The target is holo-[acyl-carrier-protein] synthase from Planctomycetota.

Target sequence: MQVIGHGIDLVDVERIEDMLERHGTRFIERCFTVREQMYCESSPGSRSQRYAARFAAKEAVFKALGTGLVEGMAFSQIEVVREPDGRPWIQLQGRVSEVASNLGITQWQVSLSHIATHATASAIAQGAPPA

Starting antibody Fv, numbered sequentially along each chain: VH: EVQLVESGGGLVQPGGSLRLSCAASGFTYNDGAMHWVRQAPGKGLEWVAKIRLDTGNTYYADSVKGRFTISADTSKNTAYLQMNSLRAEDTAVYYCSRETQIGILALLYYWGQGTLVTVSS VL: DIQMTQSPSSLSASVGDRVTITCRASQDIGDDLAWYQQKPGKAPKLLIYSASTLQSGVPSRFSGSRSGTDFTLTISSLQPEDFATYYCQQEDSSGLWTFGQGTKVEIK

Backbone model:
């Protein structure tokens, strides 16, 4: 089991607030799964920080893949899932899942954190690189 | 590679109905959105409708709302536009297009060649 | 809800001319504007997105800029293949799409 990639991202919560205000439904639908939306919307006082942290996690995953944005890759294909104890993990689907599989990635380690003004995430891709 | 082929255009009387199809190939997953954009003879582009493939959510221009229905069959990689209560002003070439996402922007990069719908008596 | 007013509706120009096309949004849309080129009998082709970013494969004589709610497409030195109709486009917060009325660039 090797580290195949590592990504980190830092997101200004105000930028996320601006996107939510300017783009509304299309930003939410385009970037976040229904389950992520339910979690983020469940706490009005931390709504923007929760979205920002998930956005940072998706950016970190893209950086860990190292391919840049490839046609057909969408932010909603990367889902930050919470265990009942609050521990986050990454579920991939669609084109993003295909790219990760082609790189030999079999598991992810993710960590998210935020303060009122910024959110950050780290993503580590692990697996066995193709021969 | 991505290919989009429209079909189902033709001549129809006012008040009639027509169903357009957009067969897509080169897509591996059912994500993003499919669009219909029309162009009346000698006129500009007019966006008509879109459907999000992951949710099934549909969106319509005011000019067609209540008369047109967009749908998709992901097992056949095909989008449809059911056009009812057709009017002379619906006469146009109808293009289908597949949305390409860059960041939060959705852009129409892939287009079919269009199918002509003529509504006249 | 967002209106896109494109001007002029047509213009005549010679090869080598600098051509400028304007699109005005009825409210602030940030940089969320794309430009398309369409030749007769062909589907539209994406030229510019995010107001100023050239799509891959688009010649550098094309450029886009923004000043407030006014967006400009410029062709620095018009070529024979640039005679076409040009459209601006944006998507509003409800997910509805709007094209400008189009600007036809004709040979003088």
């Amino acid at each position: 089991m090797q580290v195949i990639g590592h990504g980190i991202d830092l997101v200004d919560v105000e930028r996320i607030e601006d996107m939510l205000e300017r783009h509304g439904t299309r930003f939410i639908e385009r970037c976040f799964t229904v389950r992520e939306q339910m979690y983020c919307e469940s706490s009005p006082g931390s709504r923007s920080q929760r979205y920002a942290a998930r956005f940072a996690a998706k950016e970190a995953v893209f950086k860990a893949l190292g391919t840049g944005l490839v046609e057909g890759m969408a932010f909603s294909q990367i889902e930050v899932v919470r265990e009942p104890d609050g521990r986050p993990w990454i579920q991939l689907q669609g084109r993003v899942s295909e790219v990760a599989s082609n790189l030999g990635i079999t598991q992810w380690q993710v960590s998210l954190s935020h303060i009122a003004t910024h959110a950050t995430a780290s993503a580590i891709a692990q697996g066995a690189p193709p021969a | 590679e991505v290919q989009l082929v429209e079909s189902g255009g033709g001549l129809v009387q006012p008040g009639g109905s027509l169903r357009l199809s957009c067969a897509a190939s080169g897509f591996t997953y059912n994500d993003g959105a499919m669009h219909w954009v029309r162009q009346a003879p000698g006129k500009g582009l007019e966006w008509v409708a879109k459907i999000r493939l992951d949710t099934g959510n549909t969106y319509y221009a005011d000019s067609v709302k209540g008369r047109f229905t967009i749908s998709a069959d992901t097992s056949k990689n095909t989008a449809y536009l059911q056009m009812n209560s057709l009017r002379a002003e619906d006469t146009a070439v109808y293009y289908c297009s597949r949305e390409t996402q860059i960041g939060i922007l959705a852009l129409l990069y892939y287009w079919g060649q269009g199918t002509l719908v003529t509504v006249s008596s | 809800d967002i209106q896109m007013t494109q001007s002029p509706s047509s213009l005549s120009a010679s090869v080598g001319d600098r051509v400028t096309i304007t699109c005005r949004a009825s409210q602030d849309i940030g940089d969320d504007l794309a430009w398309y080129q369409q030749k007769p009998g062909k589907a539209p082709k994406l030229l510019i997105y995010s107001a100023s970013t050239l799509q891959s494969g688009v010649p550098s004589r094309f450029s886009g800029s923004r000043s407030g709610t006014d967006f400009t497409l410029t062709i620095s030195s018009l070529q024979p293949e640039d005679f076409a109709t040009y459209y601006c486009q944006q998507e509003d917060s409800s997910g509805l799409w709007t094209f400008g009325q189009g600007t036809k660039v004709e040979i003088k």

All structures and binding effects here are computed predictions, not experimental measurements.

The first candidate combined heavy-chain Leu105Val with light-chain Ile29Leu and Ser93Arg. In a word, its predicted binding was better, and by a wide margin. Ser93 had rested against target His23, while the longer arginine also lay against Arg22 and hydrogen-bonded to the backbone of Glu21, Arg22 and Thr25. The other mutated residues only grazed the target before and after, so Arg93 seemed the likeliest contributor, though it was not tested alone. This became the parent sequence.

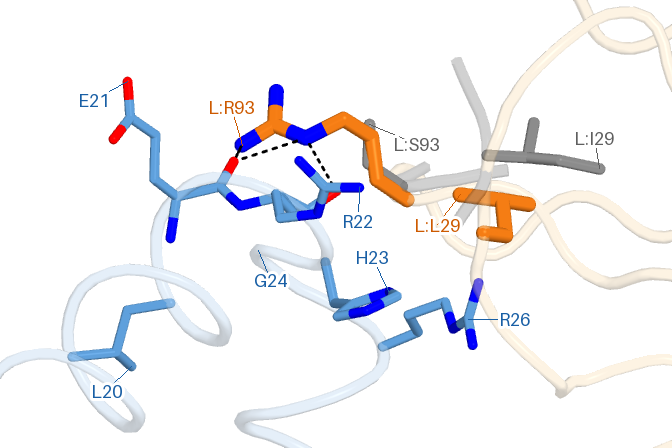
Light-chain Ser93Arg and Ile29Leu near target Glu21, Arg22, His23 and Arg26, with old side chains gray, new ones orange and target residues blue. In every panel, a dashed line is a polar contact in that particular model; a bond that most other predictions lack is treated as absent in the text.

The heavy-chain Ala106Tyr candidate lost much of the parent sequence's predicted binding strength. Alanine had sat against target Arg30, and with tyrosine there the antibody could not be placed reliably. The ring was probably too bulky for the space.

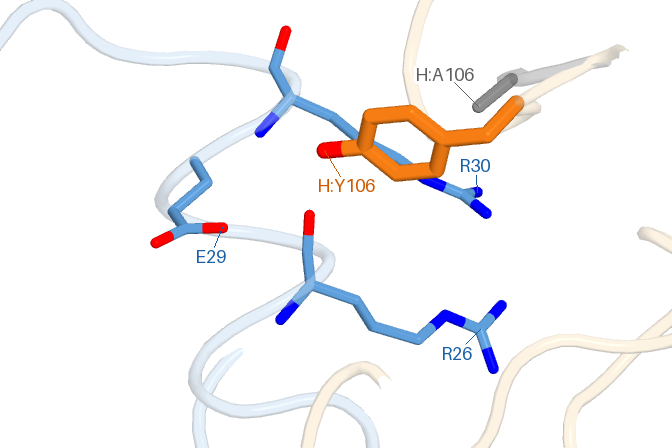
Heavy-chain Ala106Tyr overlaid on the parent sequence's pose, beside target Arg26, Glu29 and Arg30.

Heavy-chain Asn57Asp made a far weaker predicted hit than the parent sequence. Asparagine had hydrogen-bonded to target Glu29, and the mutant had no dependable binding mode. Aspartate is similar in shape, but it likely put a repelling negative charge where the glutamate had found a hydrogen-bond donor.

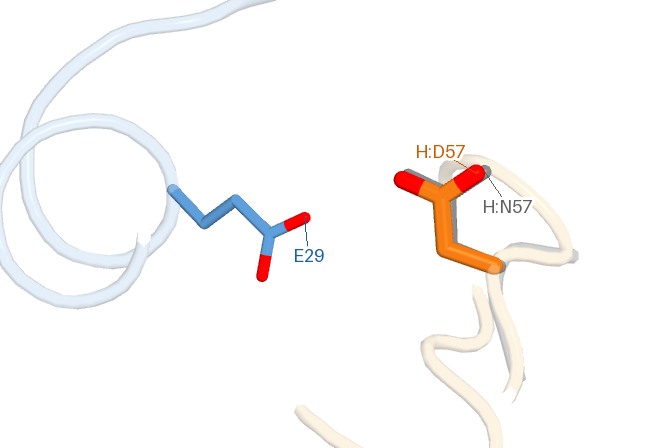
Heavy-chain Asn57Asp overlaid on the parent sequence's pose, beside target Glu29.

Under heavy-chain Tyr29Arg and Tyr110Arg plus light-chain Leu29Tyr, predicted affinity fell steeply. Heavy-chain Tyr29 had lain against target Gly94 and Glu98, and Tyr110 had hydrogen-bonded to target Glu71, while light-chain Leu29 made only glancing contact. Losing the heavy-chain rings may have hurt despite the acidic partners on offer to arginine, but the new structure was too uncertain to read and no single mutation could be blamed.

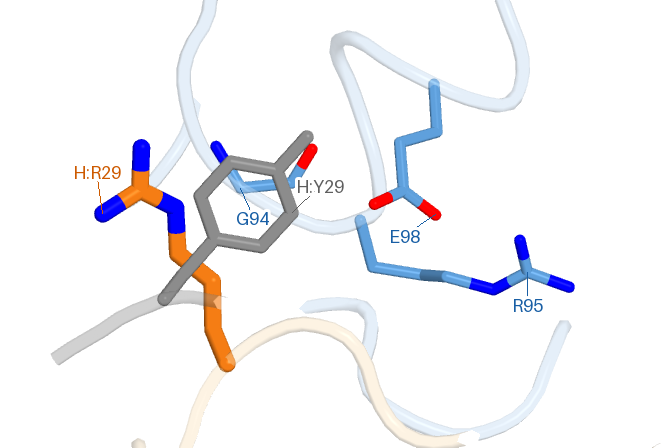
Heavy-chain Tyr29Arg with target Gly94, Arg95 and Glu98.

Next came heavy-chain Asp31Arg with light-chain Glu91Asp and Asp92Glu. If I had to sum up the prediction, it would be "much worse." Asp31 had hydrogen-bonded to target Gln77, Glu91 had engaged target Arg26 and Arg30, and Asp92 had only brushed Arg26. No trustworthy complex emerged. The charge reversal at position 31 was the most drastic change, but this candidate could not separate it from the others.

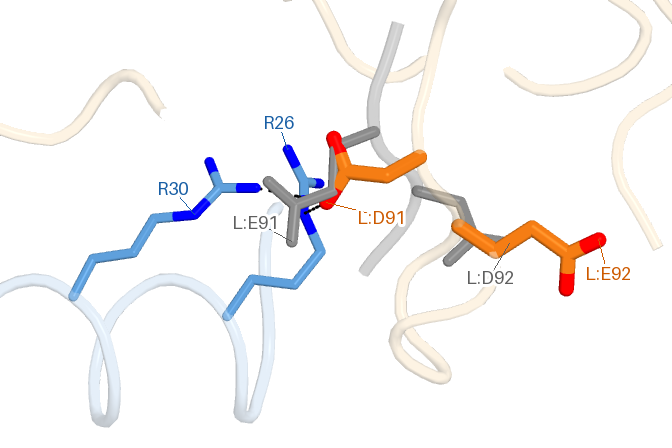
Light-chain Glu91Asp and Asp92Glu with target Arg26 and Arg30.

With heavy-chain Ala106Gln, the modelled interaction lost strength against the parent sequence. Glutamine still touched target Arg30, and light-chain Glu91 gained a salt bridge to target Arg26. However, heavy-chain Asn57 lost its hydrogen bond to target Glu29, as did heavy-chain Gln101 to the Arg30 backbone. Together with the tyrosine result, this suggested that larger side chains here unsettle neighbouring contacts.

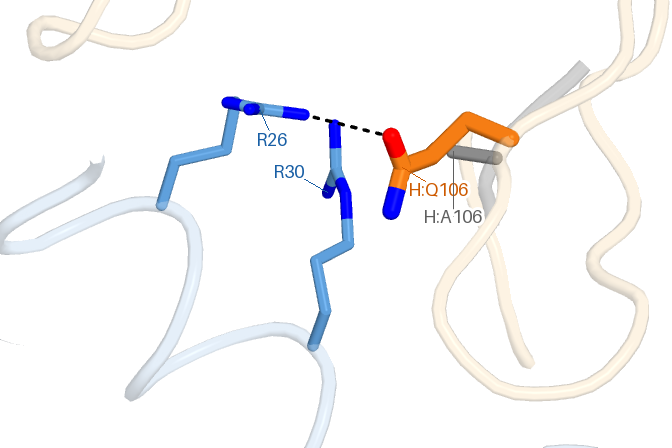
Heavy-chain Ala106Gln with target Arg26 and Arg30.

The candidate with heavy-chain Tyr29Ile and Ile104Val plus light-chain Glu91Leu was a much weaker predicted hit, with no well-defined docking position. Leucine could not reproduce Glu91's salt bridge to target Arg30. Valine shortened a side chain that had touched target Cys31 and Phe75, and isoleucine replaced the ring beside target Gly94 and Glu98. Any of these could have contributed.

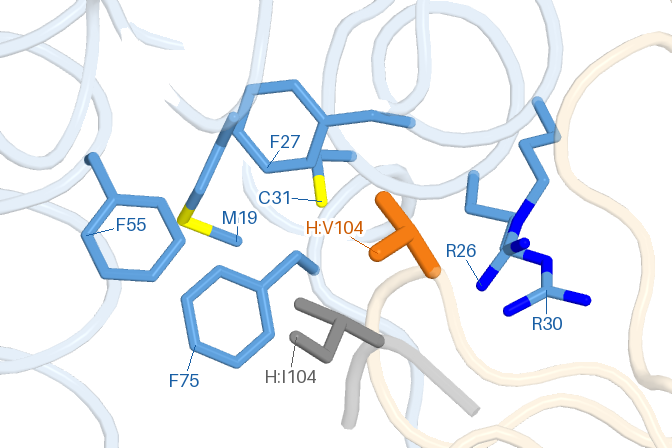
Heavy-chain Ile104Val overlaid on the parent sequence's pose, near target Phe27, Cys31, Phe55 and Phe75.

Under heavy-chain Tyr109Lys, computed affinity hardly moved. Tyrosine had made no consistent contact, whereas lysine formed a salt bridge with target Glu71. Elsewhere, light-chain Asp28 lost its salt bridge to target Arg22 and heavy-chain Arg52 lost its packing against target Glu29, perhaps cancelling the gain. The mutation was not kept.

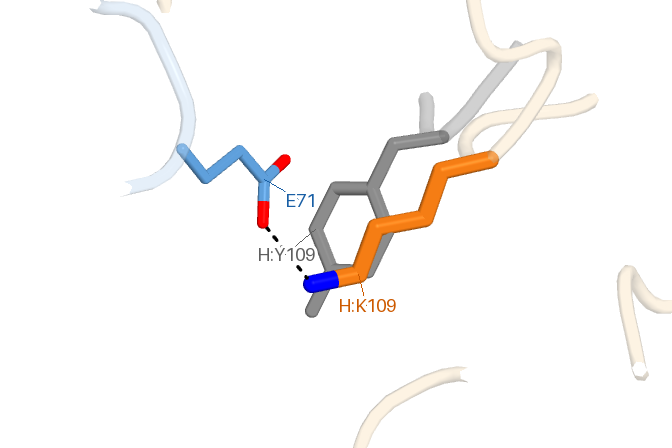
Heavy-chain Tyr109Lys with target Glu71.

For heavy-chain Thr100Gln and Ile102Arg with light-chain Arg93Ala, the short verdict on predicted binding was "far worse." Thr100 had scarcely reached target Glu71, but Ile102 had nestled against target Leu69, Val70 and Glu71, and Arg93 had held the target backbone at Glu21 and Arg22. The new arrangement was unresolved. Putting charge on a partly hydrophobic surface and removing the arginine's hydrogen-bond donors were both plausible costs.

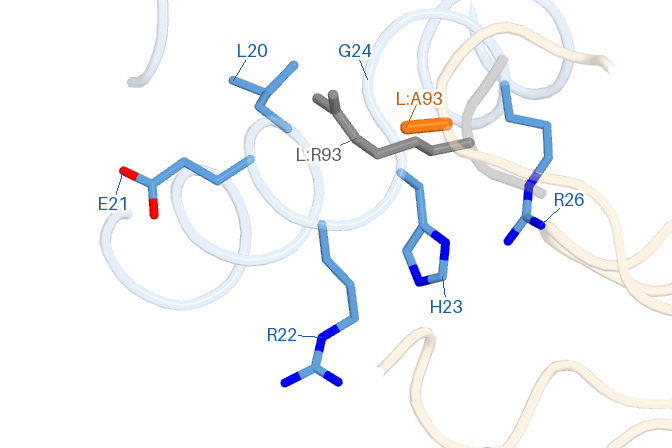
Light-chain Arg93Ala with target Glu21, Arg22, His23 and Arg26.

Pairing heavy-chain Ile104Leu with light-chain Leu29Trp gave an interaction that gained predicted strength over the parent sequence. Leu104 kept isoleucine's backbone hydrogen bond to target Arg30 and its contacts with Cys31 and Phe75, and also reached Phe27 and Phe55. Branching farther from the backbone apparently suited this aromatic pocket. Trp29 settled against target His23 and Arg26, which leucine had only skimmed. Either could have helped, and both entered the parent sequence.

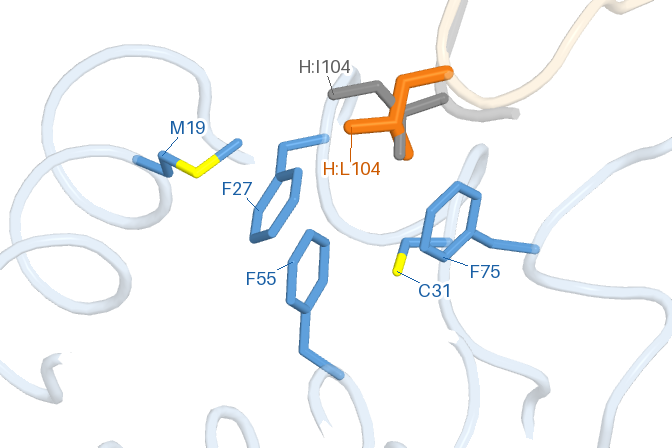
Heavy-chain Ile104Leu among target Met19, Phe27, Cys31, Phe55 and Phe75.

Light-chain Trp29Ile, which restored the starting residue, produced a weaker predicted hit than the parent sequence. Tryptophan's packing against target His23 and Arg26 gave way to no stable contact, and heavy-chain Gln101 lost its hydrogen bond to the target Arg30 backbone. This single mutation supported a role for the tryptophan, probably because its broad ring spans a gap that isoleucine cannot.

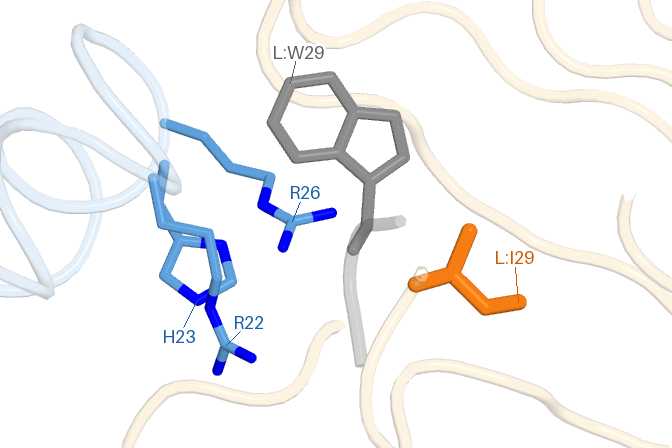
Light-chain Trp29Ile with target Arg22, His23 and Arg26.

Under heavy-chain Ile102Phe, expected affinity dropped sharply. Phenylalanine still touched target Val70 and Glu71 but missed Leu69. Hydrogen bonds from heavy-chain Gln101 to target Arg30 and from heavy-chain Tyr110 to target Glu71 also disappeared. Both residues are hydrophobic, so shape was the likely problem.

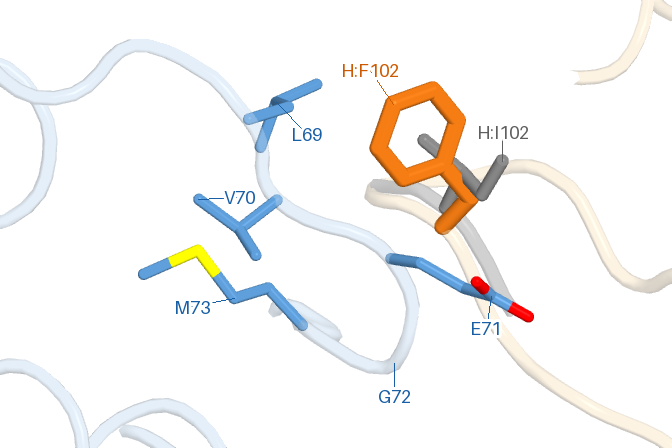
Heavy-chain Ile102Phe beside target Leu69 through Met73.

One word covered the prediction for heavy-chain Tyr109Asn: better. Tyrosine had only fleetingly met target Glu71, whereas asparagine hydrogen-bonded to it, and neighbouring heavy-chain Tyr110 gained packing against the same glutamate. Lysine had also reached Glu71 without benefit, albeit in an earlier parent sequence, so a compact fit may have mattered more than charge. Asn109 was carried forward.

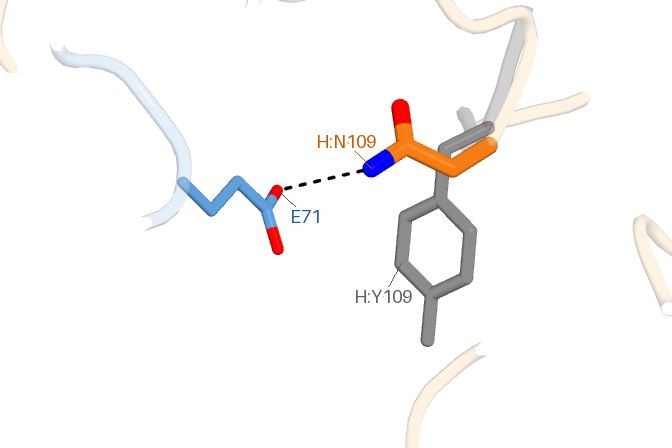
Heavy-chain Tyr109Asn with target Glu71.

The light-chain Glu91Asp candidate roughly kept the predicted strength of the parent sequence. The shorter acid preserved the contacts with target Arg26 and the salt bridge to Arg30, and added a salt bridge to Arg26 without a clear payoff. Either acid seemed to serve, suggesting that this mutation alone did not explain the earlier combination's decline. The parent sequence retained glutamate.

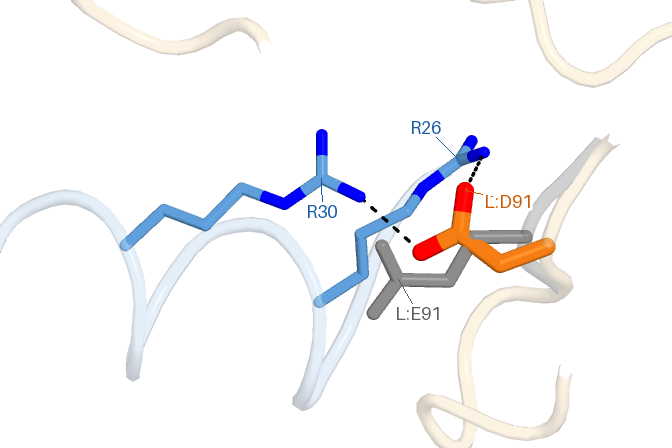
Light-chain Glu91Asp with target Arg26 and Arg30.

The best design carried heavy-chain Ile104Leu, Leu105Val and Tyr109Asn with light-chain Ile29Trp and Ser93Arg. It was predicted to bind far better than the start, with a confidently modelled interface.

Final sequence: VH: EVQLVESGGGLVQPGGSLRLSCAASGFTYNDGAMHWVRQAPGKGLEWVAKIRLDTGNTYYADSVKGRFTISADTSKNTAYLQMNSLRAEDTAVYYCSRETQIGLVALLNYWGQGTLVTVSS VL: DIQMTQSPSSLSASVGDRVTITCRASQDWGDDLAWYQQKPGKAPKLLIYSASTLQSGVPSRFSGSRSGTDFTLTISSLQPEDFATYYCQQEDRSGLWTFGQGTKVEIK

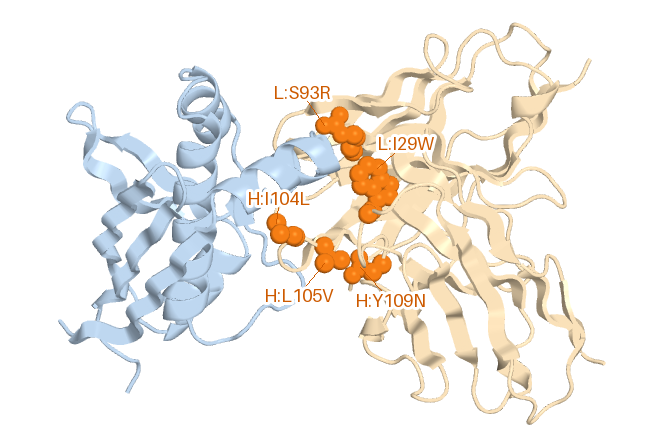
The final complex, with the target pale blue, the antibody pale orange and side chains that differ from the start as orange spheres.

Against this target, the predictions favored closely fitted hydrophobic residues in the heavy-chain CDR3 loop: leucine at 104 for the target's Phe27, Cys31, Phe55 and Phe75 pocket, and isoleucine at 102 for its Leu69 to Glu71 stretch. Around them, the preferred design had a small alanine at heavy-chain 106 and neutral hydrogen-bond donors facing target acids, with heavy-chain Asn57 and Tyr59 at Glu29, and Asn109 and Tyr110 at Glu71.

On the light-chain side, they favored tryptophan at 29 against target His23 and Arg26, acids at 32 and 91 for target Arg26 and Arg30, and probably arginine at 93 for the target backbone around Glu21 and Arg22. They argued against bulk at heavy-chain 106, phenylalanine at heavy-chain 102 and a negative charge facing target Glu29, and they did not reliably reward an extra salt bridge.